# Minibinder swaps against a bacterial tRNA-specific adenosine deaminase

Target sequence: MTFSVFDKKMMNLAIHEALISVSKNEVPIGSVLTKNNKVLSKGHNLSIEQNDPTAHAEIITIRNACDKINNYRLTGSTLYTTLEPCLMCFGAIINSRVERLVVGALDEENGAPISNREFLNKLDLNHKVEIEVGLYRERCSGILKKFFQEKRSNKKLCPDRGMI

Starting binder, 65 residues: DILIDLLTAIIKYNLKIIEVEYPSEDDVVFRLKGPNGNEFVVNIFENVEELLKNKDAFERLIKKQ

In silico complex, binder last:
């Protein structure tokens, strides 16, 4: 494990964001964006609350960071996210010029940059992202597994828009 | 894992997180609100044992009208 103390603290912030999503009956995914060892923004899944299928933790976090610095490019930044980004979110990561991506848990079905990398192999991407995986992996995956387990047991309405 | 226990409680008792505070570099405090409007706090990294001791009181507080 080569993650710094700062990396660990930032992923914990992302995990706390994921818990906020749980309290809103959203899929518990959280993200934190940093630059120069300072937090620029935090975000969590809001797809149901906003009626917006693009309102994933990564998208919310990137938009908020760009607004804060009045710039659509986030050069020199690191994005911490509790679950591997899907294709949409990875596209946003590339377009915003995020330099480093730190992932908690992999998403075998919908994760783009690692789990389903073959779909990216023929693309000529105009930006390279350093990707590191596994920071608090068991906790990040456990949060998702427990969330879906508890929703099934409680027979609560499963929100179609929050399913990834 | 105390965070997974907190997640389970949030779902089971329909809790809202109304505030997350960081009193120190190593502490996090969740301010929660139950369906009856009662507010309470959970300190995850300093008070794991207190959280576990208070599960029955916690459940009674959540269910109170």
């Amino acid at each position: 494990m080569t993650f710094s103390v700062f990396d660990k603290k930032m992923m914990n912030l992302a995990i706390h964001e994921a818990l906020i999503s749980v309290s809103k009956n959203e899929v518990p995914i959280g993200s934190v964006l940093t630059k120069n060892n300072k937090v620029l923004s935090k975000g969590h899944n809001l797809s149901i609350e906003q009626n917006d299928p693009t309102a994933h933790a990564e998208i919310i976090t990137i938009r908020n960071a760009c607004d804060k610095i009045n710039n659509y490019r986030l050069t020199g930044s690191t994005l911490y996210t509790t679950l591997e980004p899907c294709l949409m979110c990875f596209g946003a990561i590339i377009n915003s010029r995020v330099e480093r991506l730190v992932v908690g848990a992999l998403d075998e079905e919908n994760g783009a940059p690692i789990s389903n990398r073959e779909f990216l192999n023929k693309l000529d991407l105009n930006h390279k992202v350093e990707i590191e995986v596994g920071l608090y992996r068991e906790r990040c995956s456990g949060i998702l597994k427990k969330f879906f387990q508890e929703k099934r047991s409680n027979k609560k309405l499963c929100p179609d828009r929050g399913m990834i | 894992d105390i965070l997974i226990d907190l997640l389970t409680a949030i779902i089971k008792y329909n809790l809202k997180i109304i505030e997350v505070e960081y009193p120190s570099e190593d502490d996090v405090v969740f301010r929660l609100k139950g369906p009856n409007g009662n507010e309470f706090v959970v300190n995850i990294f300093e008070n794991v044992e207190e959280l576990l001791k208070n599960k029955d009181a916690f459940e009674r507080l959540i269910k109170k009208q």

The site on the deaminase is mostly helical. One stretch runs from Lys9 to Ser23 and exposes His16, Leu19, Ile20 and Val22. Another, from Glu138 to Glu150, places Ile143 and Phe147 among the charged Arg139, Lys146 and Glu150. The binder covers this surface with its first helix and first two strands.

All structures here are models, and every gain, loss or lack of change is estimated by computation, not measured. Each mutant is made from the incumbent, the best design up to that point, and compared with it. Swaps always refer to binder positions.

## K16E/V28A

Binder Lys16, on the first strand, grazes target Ser23, while Val28, on the second, rests against target His16. Predicted affinity falls, and the starting design remains the incumbent.

The mutant has no reliable docked model. Alanine may leave His16 less covered, but the charge reversal at position 16 could also be responsible.

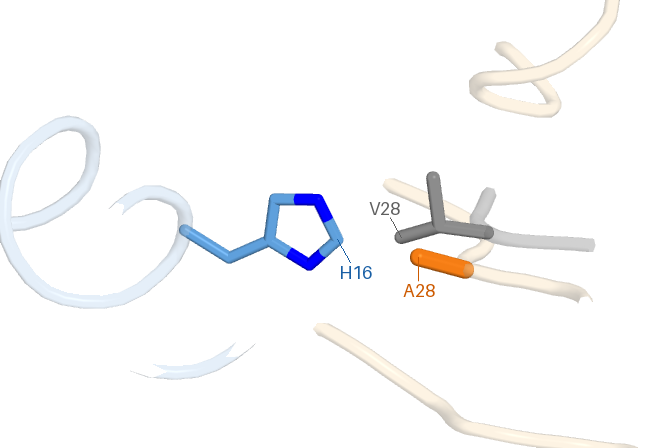
V28A beside target His16, with the old side chain in gray, the new one in orange and target residues in blue. In every panel, a dashed line is a polar contact in that particular model; only those that persist from model to model count as bonds in the text.

## L7Q/F30W

Leu7, in the binder's first helix, packs against target Leu19, Val22, Ile143 and Lys146. Phe30, on the second strand, contacts target His16 and Leu19. The pair of swaps is expected to reduce affinity sharply and is dropped.

No dependable pose emerges. Glutamine brings a polar amide to a largely greasy patch, and tryptophan may be too large for the space phenylalanine fills. Either could explain the loss.

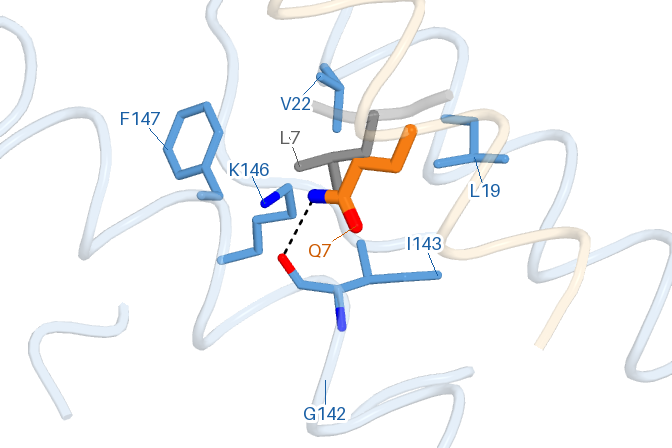
L7Q among target Leu19, Val22, Ile143, Lys146 and Phe147.

## I10F/L15Q/I17H

Helical Ile10 lies on target Val22 and Ser23, and loop residue Leu15 brushes Ser23. Ile17, on the first strand, packs against target Leu19, Ile20 and Ser23 and makes a backbone hydrogen bond with Ser23. The mutant is predicted to be very damaging, so the incumbent stays.

Its placement on the target is uncertain. Rigid rings replace both isoleucines and may fit this close-packed region poorly, though no single swap can be blamed.

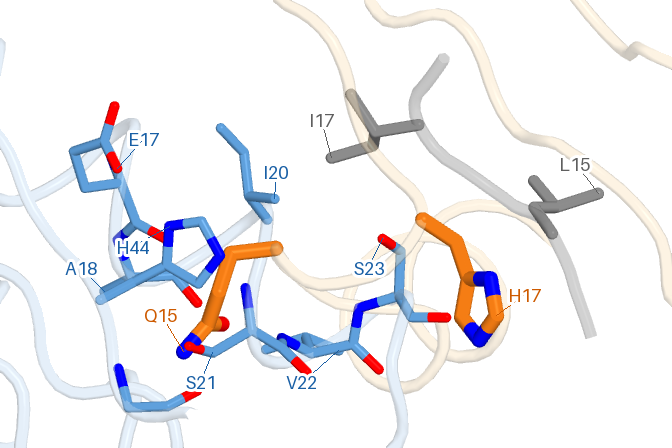
I17H and L15Q, overlaid on the incumbent's pose, near target Ile20, Val22 and Ser23.

## D1E/F45D

Asp1, at the binder's N-terminus, forms a salt bridge with target Arg139. Phe45 is a loop residue without a lasting target contact. The swaps are predicted to be tolerated, with no clear gain, and are not kept.

Neither new residue holds a steady contact. The bridge disappears at no evident cost, suggesting that a charge pair at this exposed chain end contributes little.

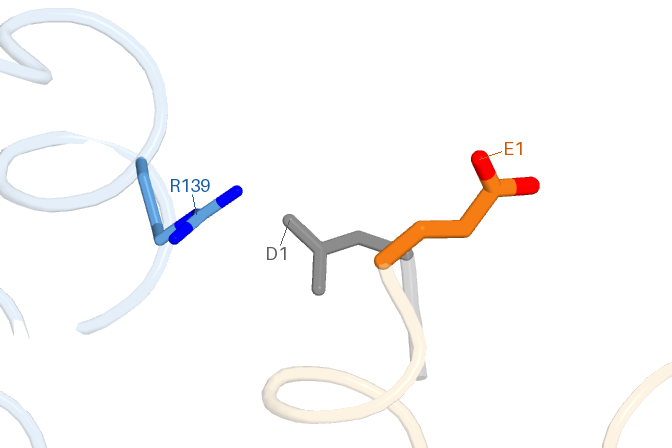
D1E with target Arg139.

## E25D/V41D

Glu25, in a binder loop, pairs with target Lys9. Val41, on the third strand, makes no steady contact with the target. Predicted affinity rises, and this mutant becomes the incumbent.

Asp25 preserves the salt bridge, while Asp41 stays off the interface. A shorter acid might hold the lysine with less loss of flexibility, but the contacts are essentially unchanged and do not reveal which swap helps.

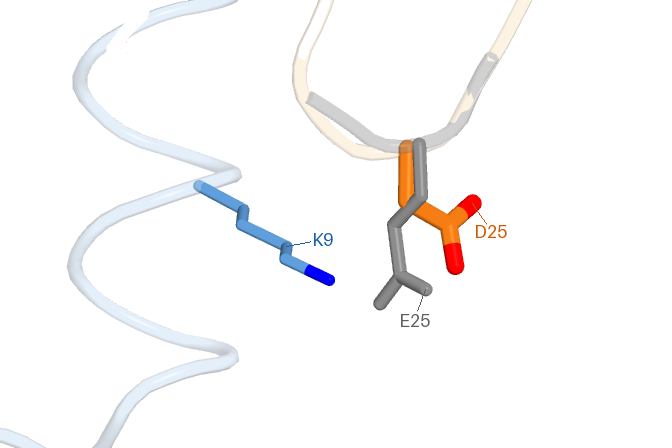
E25D with target Lys9.

## D1E/I4T/L7F

Binder Asp1 bridges to target Arg139, and Ile4 in the first helix lies against target Gly142 and Lys146. Leu7 sits among target Leu19, Val22, Ile143, Lys146 and Phe147. Predicted affinity falls steeply, and the swaps are discarded.

The complex cannot be modelled with confidence. D1E appeared earlier in a neutral mutant, which points toward the helix swaps. Phenylalanine may crowd the patch, and threonine offers less nonpolar surface than isoleucine.

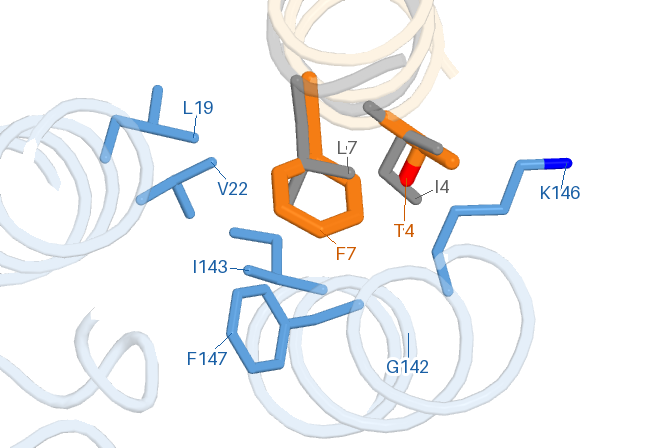
L7F and I4T near target Leu19, Val22, Gly142, Ile143, Lys146 and Phe147.

## L6I/V28Y

Helical Leu6 only just reaches target Leu19, and Val28 contacts target His16. This combination is expected to reduce affinity greatly, leaving the incumbent in place.

There is no trustworthy pose to inspect. Tyrosine may overfill position 28, and beta-branched isoleucine suits a helix less well than leucine. Both a smaller and a larger residue at 28 have now accompanied losses, hinting that valine is about the size that fits, although neither was tested alone.

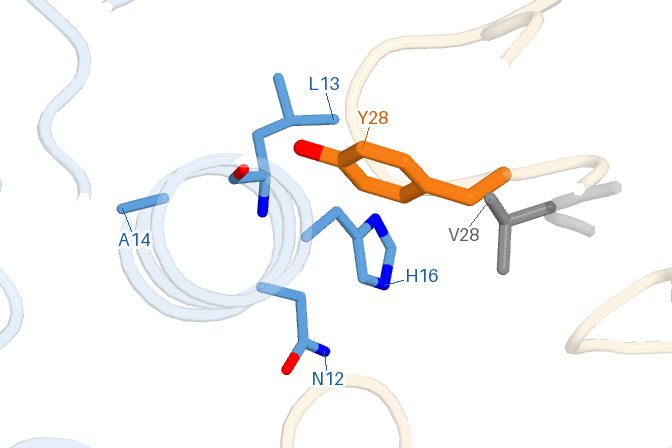
V28Y, superimposed on the incumbent's pose, near target Asn12, Leu13, Ala14 and His16.

## I4D/T8A/D26Y

On the binder helix, Ile4 packs against target Gly142 and Lys146, and Thr8 against target Lys146 and Glu150. Loop residue Asp26 has no stable partner on the target. The mutant is predicted to be damaging and is set aside.

Asp4 and Ala8 merely graze Lys146, and Tyr26 finds no steady contact. Binder Leu3 also loses target Leu19, and Leu7 loses target Phe147. The helix seems to sit more loosely, with no salt bridge from Asp4 to compensate.

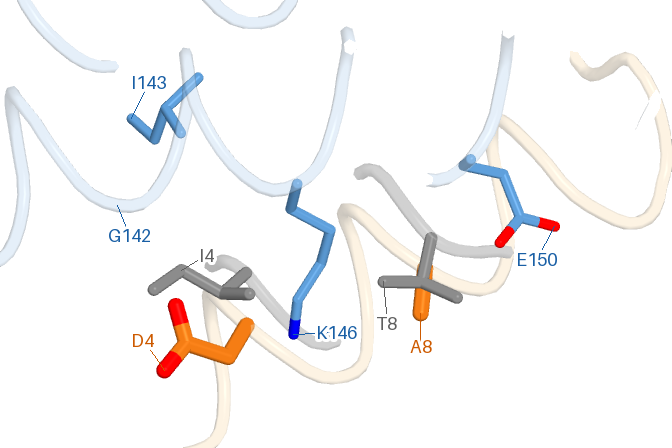
I4D and T8A facing target Gly142, Ile143, Lys146 and Glu150.

## I17V/E46K

Binder Ile17 covers target Leu19, Ile20 and Ser23, while Glu46, in a loop, hydrogen-bonds to target Asn12. Predicted affinity is about level, and the incumbent is retained.

Val17 keeps Ile20, Ser23 and the backbone hydrogen bond but no longer reaches Leu19. Lys46 gives up the Asn12 bond, and binder Leu7 slips off target Phe147. Valine, also branched and nonpolar, apparently preserves enough of the strand's packing.

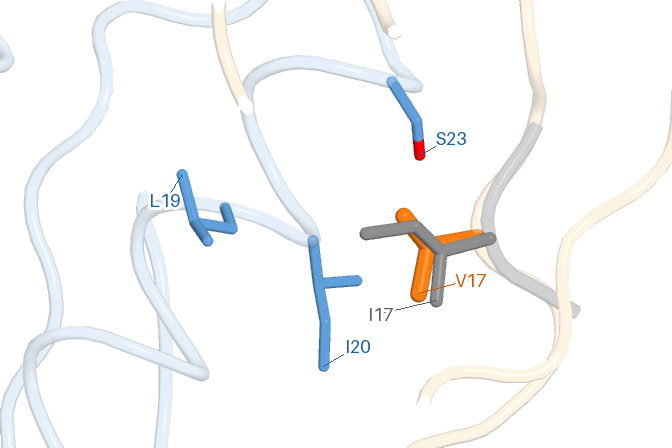
I17V against target Leu19, Ile20 and Ser23.

## D1S/L3E/L7A

Binder Asp1 holds the bridge to target Arg139, and helical Leu3 packs against that arginine and target Leu19. Leu7 spans target Leu19, Val22, Ile143, Lys146 and Phe147. The three swaps are expected to enhance affinity, and all pass into the new incumbent.

Glu3 takes over the salt bridge and packs against target Ile15 and Leu19, while Ser1 rests on Arg139. Ala7 touches only Val22, and binder Thr8 loses target Glu150. An acid anchored in the helix may hold the arginine better than a terminal one. Alanine favors helices and avoids both glutamine's polarity and phenylalanine's bulk, but its own contribution is unresolved.

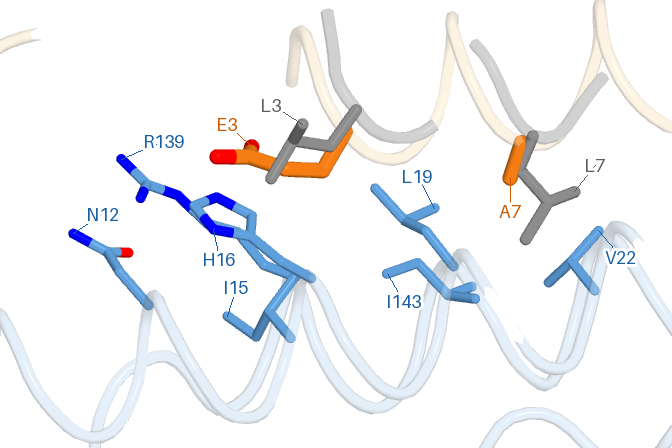
L3E and L7A with target Ile15, Leu19, Val22, Arg139 and Ile143.

## S1A/K16R/I17G

Binder Ser1 rests on target Arg139, and Lys16 hydrogen-bonds to the backbone of target Ser23. Ile17 packs against target Leu19, Ile20 and Ser23. Predicted affinity falls a long way, and none of the swaps is kept.

Ala1 and Arg16 make only glancing contact with Arg139 and Ser23, respectively. Gly17 retains the backbone hydrogen bond but loses all side-chain packing. Taken with the histidine and valine mutants, this suggests that position 17 needs a branched aliphatic side chain.

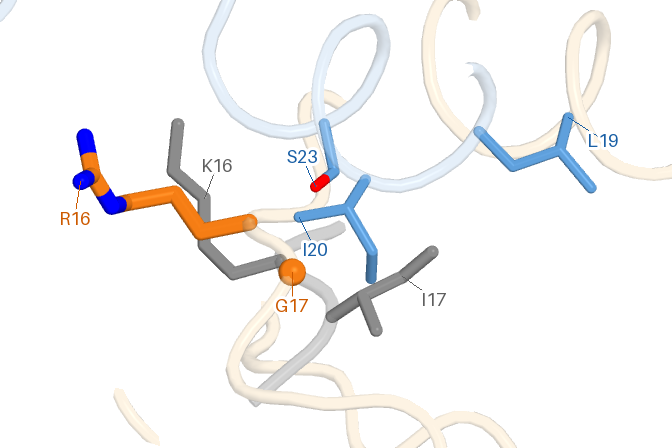
I17G and K16R near target Leu19, Ile20 and Ser23.

## E3M/I10V/Y22F

Binder Glu3 bridges to target Arg139 and contacts Ile15 and Leu19, while Ile10 lies on target Val22 and Ser23. Tyr22, on the first strand, packs against target Leu13 and His16 and hydrogen-bonds to the histidine. The mutant is predicted to be severely damaging and is not carried forward.

No convincing pose is found. Methionine removes the charge, valine trims the packing, and phenylalanine lacks tyrosine's hydroxyl. These individually modest changes may add up across the interface.

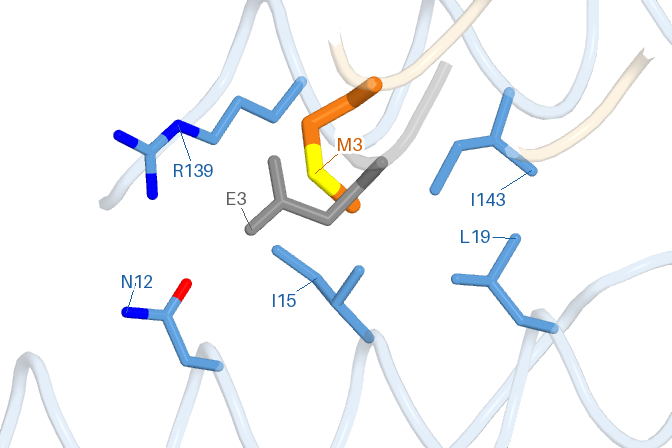
E3M near target Asn12, Ile15, Leu19, Arg139 and Ile143.

## V20I/P23I

Both positions lie on the binder's first strand, where Val20 contacts target Ile20 and Pro23 has no steady target contact. The pair is predicted to be advantageous and becomes the incumbent.

Binder Ile20 reaches target His16 as well as Ile20, whereas Ile23 makes no lasting contact. Elsewhere, binder Ala7 shifts from target Val22 to Ile143, Glu3 leaves target Leu19, and Val28 leaves target His16. The added carbon at 20 may fill the interface better, and replacing proline may steady the strand.

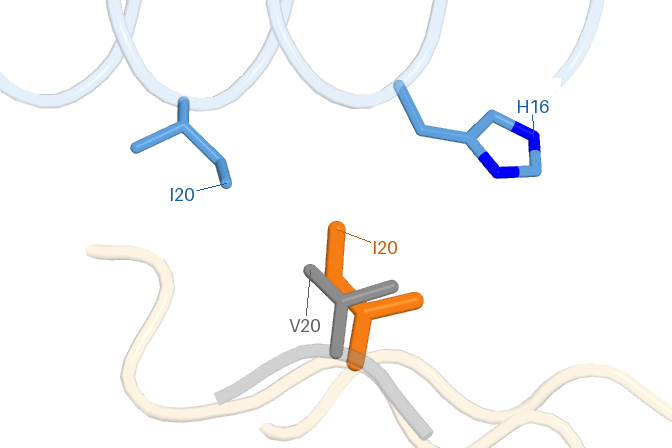
V20I against target His16 and Ile20.

## T8E/K16R

In the incumbent, Thr8 only skims target Lys146, and Lys16 does the same to target Ser23. The swaps are expected to leave affinity much as it is and are not adopted.

Glu8 packs against Lys146 and forms a salt bridge with it, but also approaches target Glu150. Attraction and repulsion may cancel. Arg16 touches target Ser23 and Lys24 only lightly.

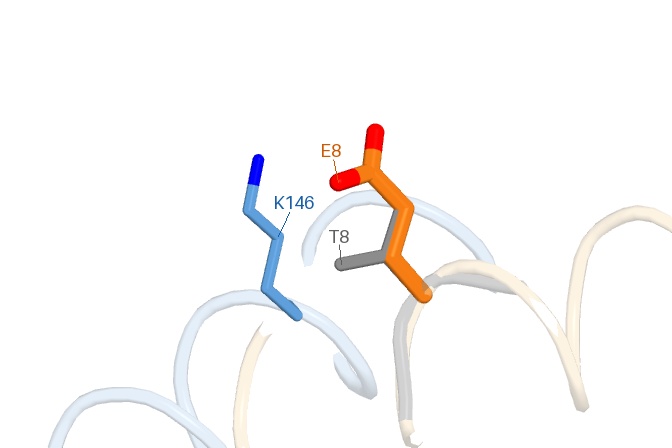
T8E with target Lys146.

## T8E/D27E/F45Y

Binder Thr8 lightly touches target Lys146, while Asp27, on the second strand, and loop residue Phe45 have no steady target contacts. Predicted affinity holds roughly constant, so the incumbent stands.

Glu8 again bridges to Lys146 close to the like-charged Glu150. Glu27 stays off the interface, and Tyr45 brushes target Asn12 and His16. Seeing the same result with different companion swaps supports the idea that this bridge brings little net benefit.

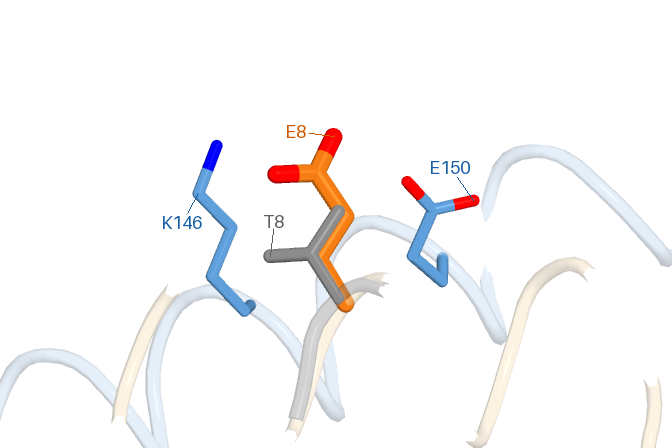
T8E with target Lys146 and Glu150.

## Y13F/K16R

Tyr13, in the binder's first helix, has no persistent target contact, and Lys16 grazes target Ser23. This mutant is expected to reduce affinity and is dropped.

Phe13 also lacks a steady contact, and Arg16 skims target Ser23 and Lys24. Binder Glu3 regains target Leu19, while Ile4 loses target Arg139. K16R was tolerated alongside T8E, so suspicion falls on Y13F, but the contacts offer no clear explanation.

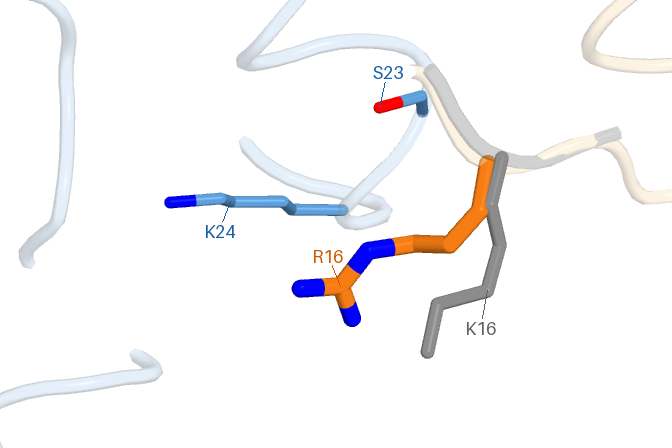
K16R near target Ser23 and Lys24.

## The resulting design and what the target favors

The best design overall is the V20I/P23I mutant: SIEIDLATAIIKYNLKIIEIEYISDDDVVFRLKGPNGNEFDVNIFENVEELLKNKDAFERLIKKQ

It carries D1S/L3E/L7A/V20I/P23I/E25D/V41D relative to the start. Its predicted affinity is far higher, and its interface is modelled with confidence.

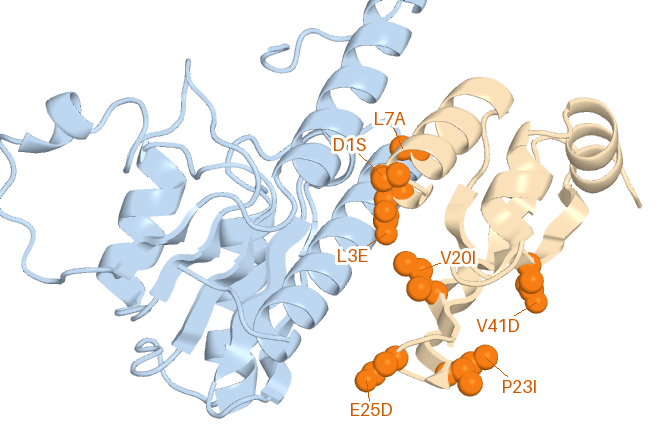
The whole final complex, with the target in pale blue, the binder in pale orange and side chains that differ from the start as orange spheres.

The predictions favor a nonpolar center of well-matched size, although swaps were always tested in groups. Binder Ile10 and Ile11 cover target Val22, with Ile11 extending to Phe147. Binder Ile4 lies over target Gly142, and the small Ala7 meets target Ile143. On the first strand, isoleucine or valine at 17 packs beside the backbone bond to target Ser23. Binder Ile20, Tyr22 and Phe30 gather around target His16, with the tyrosine supplying a hydrogen bond.

At the edges, the predictions favor acids facing the target's basic residues: binder Glu3 for Arg139 and Asp25 for Lys9. A further acid at position 8 brings no expected gain, probably because target Glu150 lies so near Lys146.

The models argue against larger rings at binder positions 7, 10, 28 and 30, polar residues at 4 and 7, and glycine or histidine at 17. They also discourage giving up the Glu3 charge and the Tyr22 hydroxyl while trimming Ile10.